User: The target is a DUF1987 family protein: MSSETIHIEAQEDTPMVKHEIEGNSNVITIAGVSMPENTLDFYIPLLQQIDQVCSGAKKNKLIFHLEYMNSMSNKQVLKLISSTFKNDPELKVIWKFSNGDELIKMKGEEMRSILDGVDFSIEEAITL

The starting minibinder is: QFDFDDDFFDFIFRFFRRLKDEFFYYLSRRIKEFRRNGGINDEEYRYLMRFDYSLLERYFDEFMDFFERMEEQ

Structure prediction before any mutation:
């Protein structure tokens, strides 16, 4: 019986999504490249799955580690975070960027400034 | 002589949006590779990274949206 586990394997133009439970927290990680040809085909179902998982009693954490994100994906990620925050005002967002990736870092800073009130940290990831 | 229809325009707009995405994704990877391989120094890297590629991407999307609306009229 699935306990609302989300698992999406990365494709060439869509990120991986992994849902894990750590203690009393849902941890959802979104990583890779996001430039889908049909942006809403990817993001509408994802938002619905995250809404289902994150509307329970557990605390929620969203971790982003994108290597590239086009402008349409940027809009959908912003909506995804906003929607999850409405369901859980204690939502924690961790925005990771690879060493030297100023574009991804700047996109995270822009989102943080728009998402006033969200616990939104921006962290450099360790790359190999 | 070929007539253009709605399916053809849908293909053309998706093709150009995909081409834009591939270009900016390639560009972002190439700049990082040049820095890692010593092909550009830190000053050159910071100069290239100060350029607001996100703004250019938004202008391209607005431009394509305008043409899509014109084709629908």

Expert: All structures and effects of substitutions here are computed predictions, not measurements.

User: Say we engineer E57M and D61N into the binder. Gain, loss, or no real change in binding?

Expert: A predicted loss. Binder Glu57 and Asp61 both hydrogen-bond to target Ser71, and methionine cannot replace Glu57's bond. That may matter, but the candidate has no reliable pose to confirm it.

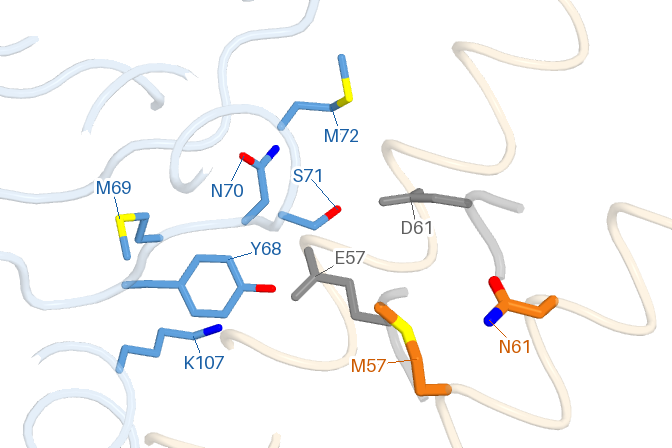
E57M and D61N near target Asn70 and Ser71, with old side chains gray, new ones orange and target residues blue. Dashes in these pictures mark polar contacts in a single prediction; only those that persist from model to model count as bonds in the text.

User: How would you describe the impact of R18Y, F51Q and D61I?

Expert: Negative, by prediction. The candidate cannot be placed confidently, but it gives up the side chains that salt-bridge target Asp13 (Arg18) and hydrogen-bond target Ser71 (Asp61). Either loss could contribute.

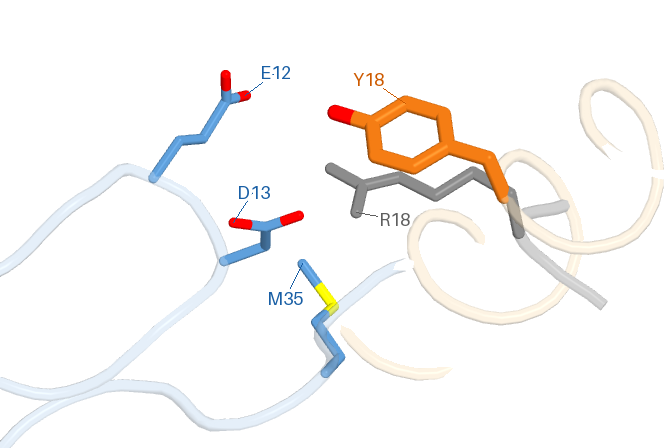
R18Y near target Glu12, Asp13 and Met35.

User: Claim: the candidate with E22D and E57T binds about as well as the running best. True or false?

Expert: False; it is predicted to bind worse, with an uncertain pose. Aspartate keeps a negative charge near target Glu12, and threonine may be too short to reach target Ser71.

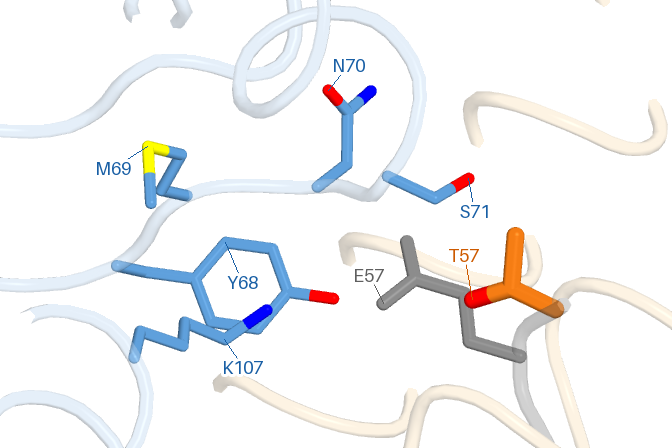
E57T laid onto the earlier pose, near target Asn70 and Ser71.

User: Would a candidate with E22S and M49T outcompete the running best?

Expert: Plausibly not; they are modelled as evenly matched, so the starting design stays. Removing a like charge near target Glu12 might offset losing methionine's packing against target Glu102 and Leu103, though no dependable pose supports this.

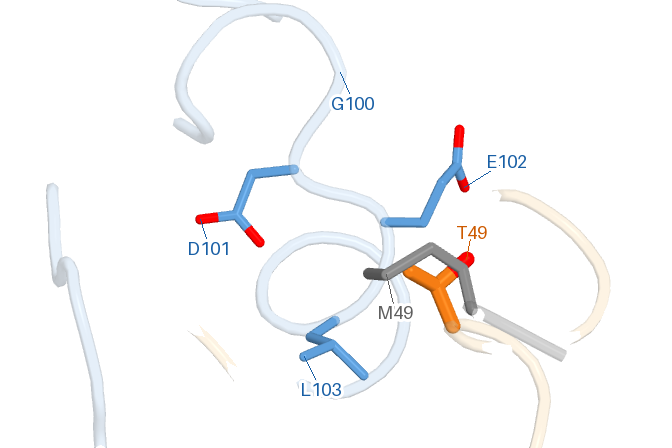
M49T near target Glu102 and Leu103.

User: Say we introduce R17Q, F24E and R35Y. Gain, loss, or no real change?

Expert: A predicted gain, making this the running best. Like the phenylalanine before it, Glu24 on binder helix 1 rests against target Tyr68, but its carboxylate adds a hydrogen bond there and a salt bridge to target Lys107. It also meets target Leu103. Binder Gln17 gains a hydrogen bond to target Ser71, while position 35 loses a faint contact with target Gly100.

The pose shifts, too: binder Asp21 gains hydrogen bonds to target Tyr68 and Ser71, and binder Arg14 loses its salt bridge to target Glu37. No single substitution can take the credit.

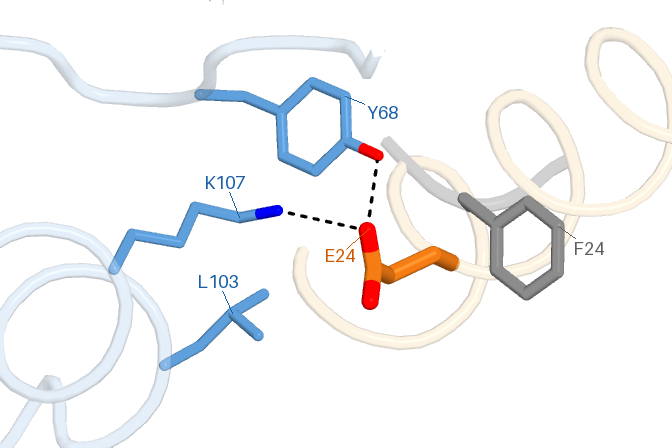
F24E near target Tyr68, Leu103 and Lys107.

User: What is the impact of S28N and M49T?

Expert: Strongly negative, by prediction. Binder Ser28 grazes target Leu103, while Met49 lies against target Glu102 and shares a backbone hydrogen bond with Leu103. The pair may disturb this patch, but the new arrangement is unresolved.

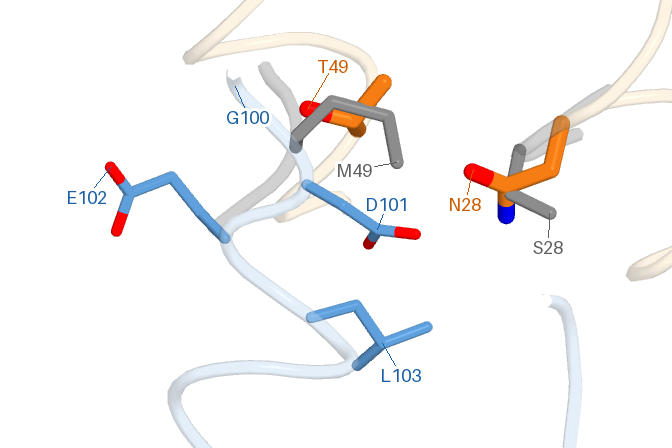
M49T and S28N near target Glu102 and Leu103.

User: Claim: R14Q, D21E and R46W together leave binding about equal. True or false?

Expert: False; predicted binding is far worse, with no trustworthy pose. Lengthening binder Asp21 may spoil its hydrogen bonds to target Ser71, and tryptophan cannot reproduce binder Arg46's salt bridges to target Glu102 and Glu124.

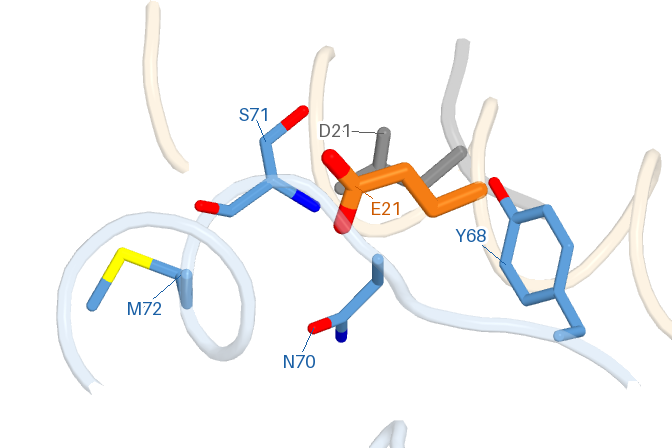
D21E laid onto the earlier pose, near target Tyr68, Asn70 and Ser71.

User: Would a candidate with D21F and R46H outcompete the running best?

Expert: No, it is expected to lose badly. Phenylalanine cannot make aspartate's side-chain hydrogen bonds, and mostly neutral histidine is a poor substitute for arginine beside the target's acids. Without a settled pose, both explanations remain inferences.

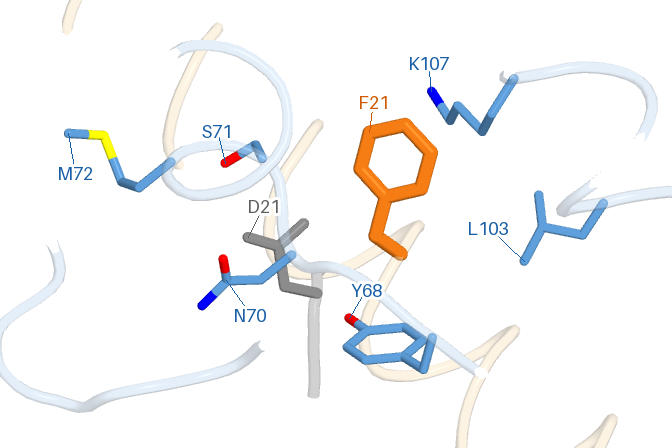
D21F near target Tyr68, Asn70 and Ser71.

User: Say we make S28A and F51Y. Gain, loss, or no real change?

Expert: A large predicted loss. Binder Ser28 and Phe51 both touch target Leu103, the serine only lightly. Tyrosine's hydroxyl might suit that greasy contact poorly, but the candidate's placement is too uncertain to tell.

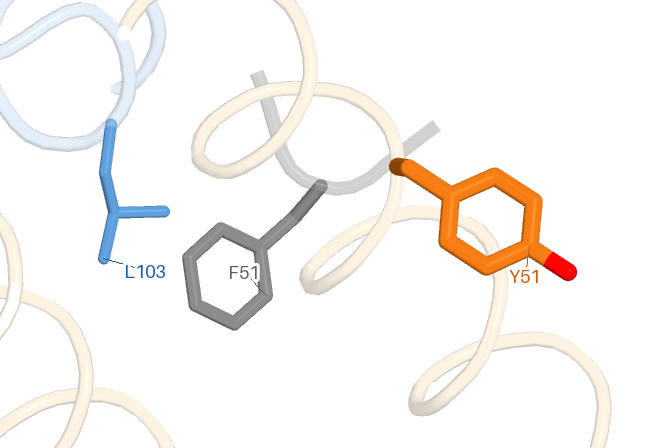
F51Y laid onto the earlier pose, near target Leu103.

User: How would you describe the impact of Y53H alone?

Expert: Strongly negative, by prediction. Binder Tyr53 has no stable target contact and the candidate has no clear pose, so contacts do not explain it.

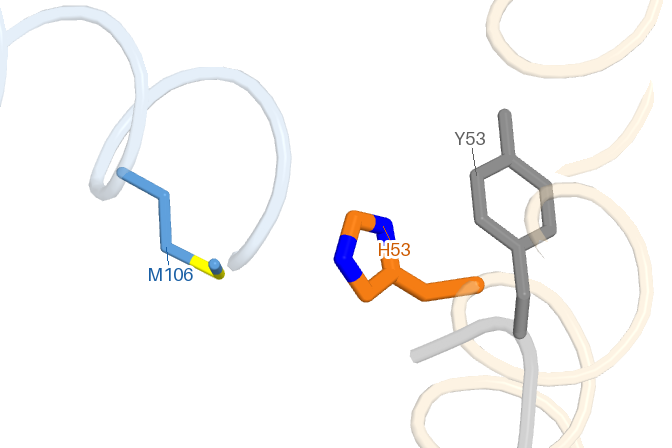
Y53H laid onto the earlier pose, near target Met106.

User: Claim: the candidate with M49E and R50Y matches the running best. True or false?

Expert: False; it is predicted to bind far worse. Binder Met49 and Arg50 both lie against target Glu102, and Arg50 also meets target Met106. Adding an acid while removing a positive charge plausibly repels Glu102, although the new contacts are unknown.

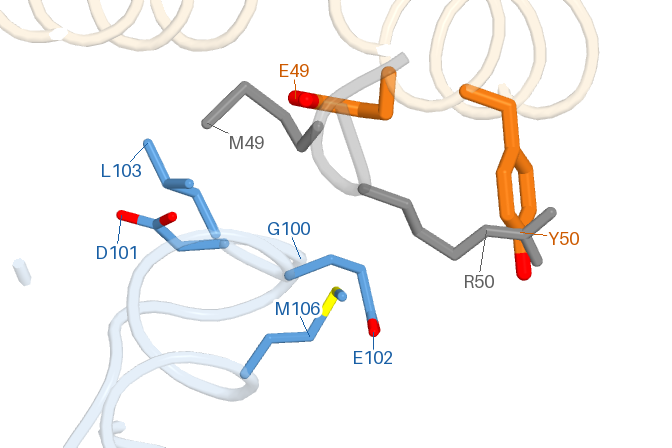
M49E and R50Y laid onto the earlier pose, near target Glu102 and Met106.

User: Would a candidate with Y45N and M49T outcompete the running best?

Expert: Yes, it is predicted to, and it becomes the running best. On binder helix 2, Tyr45 only leans on target Gly100, whereas Asn45 hydrogen-bonds to its backbone and touches target Glu102. A small amide seems well suited to this loop. Binder Thr49 loses the backbone bond to target Leu103 but nestles against both Glu102 and Leu103.

The pose shifts, with binder Asp21 trading hydrogen bonds to target Ser71 for one to Asn70. M49T has now appeared in level, losing and winning candidates, so its context appears to matter.

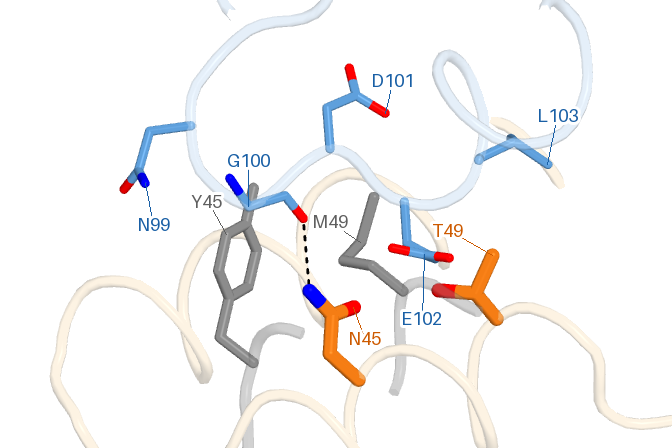
M49T and Y45N near target Gly100, Glu102 and Leu103.

User: Say we put Y53H into this running best. Gain, loss, or no real change?

Expert: A predicted gain, and it is carried forward. Where tyrosine makes no lasting contact, binder His53 packs against target Leu103 and Met106, although binder Glu24 loses its salt bridge to target Lys107. The same substitution fares badly in the earlier background, so the shifted pose may be what brings this hydrophobic patch within reach.

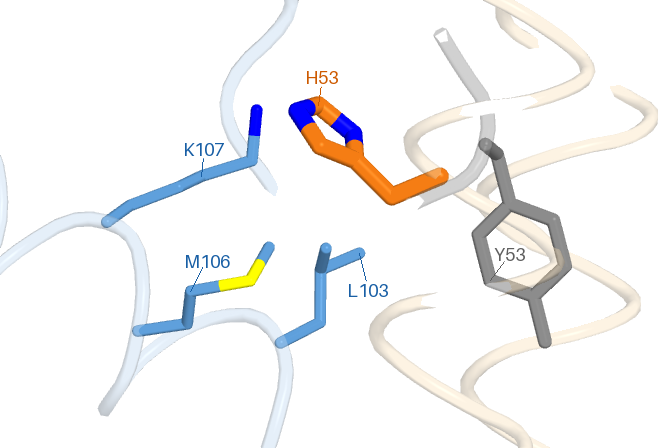
Y53H near target Leu103, Met106 and Lys107, with the old binder laid onto the new pose.

User: What is the impact of F2L and D52M?

Expert: Positive, by prediction, and both join the running best. Neither binder position, 2 in a loop or 52 on helix 2, contacts the target consistently before or after, so the interface offers no explanation.

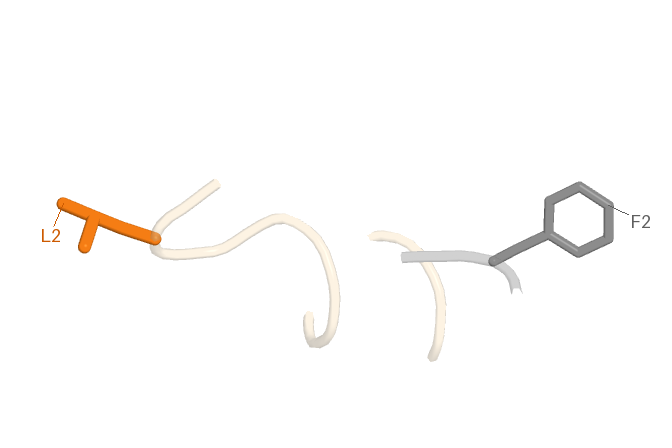
F2L with the old binder laid onto the new pose and no target residue close enough to draw.

User: Claim: the R18H candidate and the running best bind about equally. True or false?

Expert: True, as modelled, so it is not kept. Binder Arg18 only brushes target Glu12, Asp13 and Glu37, so histidine probably forfeits little by missing them.

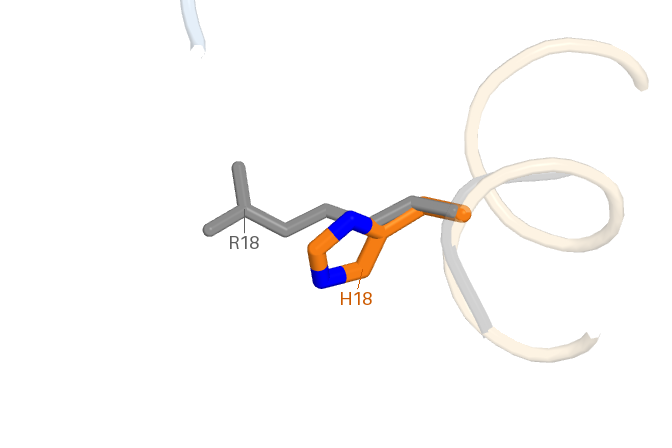
R18H with the old binder laid onto the new pose and no target residue in range.

User: Would the L19A candidate outcompete the running best?

Expert: Plausibly not; their predicted binding is similar, and binder Leu19 stays. Neither side chain engages the target, and contacts gained and lost elsewhere on helix 1 may balance out.

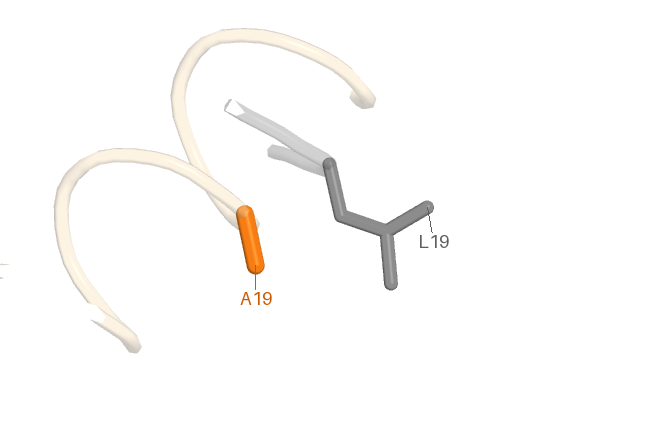
L19A, with no target residue near enough to show.

User: Say we engineer in S28N. Gain, loss, or no real change?

Expert: No real change is predicted, so binder Ser28 stays. Both side chains rest against target Leu103, suggesting room for either in this pose.

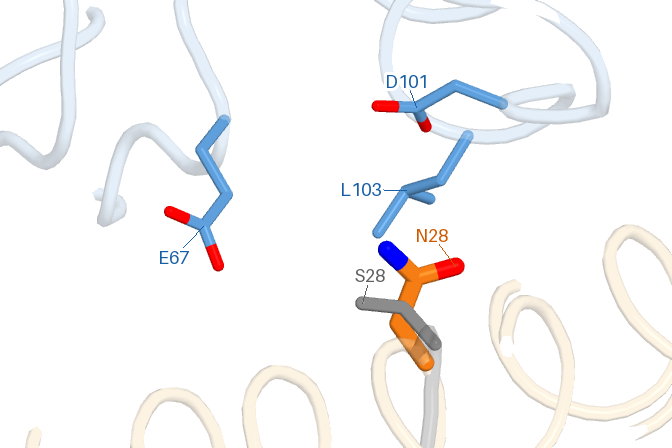
S28N near target Glu67, Asp101 and Leu103.

User: Which design is best overall, and what does this target want from a binder?

Expert: The best carries F2L, R17Q, F24E, R35Y, Y45N, M49T, D52M and Y53H. It has a confidently modelled interface and is predicted to bind far better than the start: QLDFDDDFFDFIFRFFQRLKDEFEYYLSRRIKEFYRNGGINDEENRYLTRFMHSLLERYFDEFMDFFERMEEQ

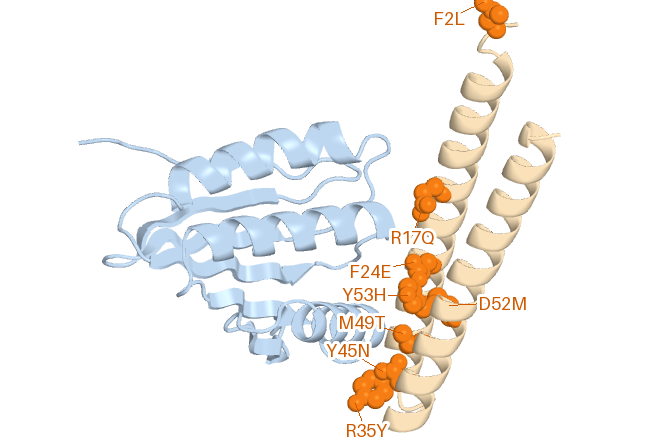
The final complex, with the target pale blue, the binder pale orange and side chains that differ from the start as orange spheres.

On binder helix 1, the predictions favor side chains that both pack and hydrogen-bond: a short acid at 21 for target Asn70, glutamate at 24 for target Tyr68, and tyrosine at 25, which covers target Val33, Met35 and Tyr68 and bonds to Glu67. Binder Lys32 pairs with target Asp101. Positions 25 and 32 are never varied, so their case rests on contacts alone.

On helix 2, they favor small polar residues at 45 and 49 against target Gly100 to Leu103, arginines at 46 and 50 beside target Glu102 and Glu109, and glutamate at 57 for target Ser71. Histidine at 53 suits target Leu103 and Met106, but helps only in the background containing binder Asn45 and Thr49.

The predictions argue against enlarging binder Asp21, replacing those arginines or Glu57, or putting an acid at 49, though each warning comes from candidates with several substitutions.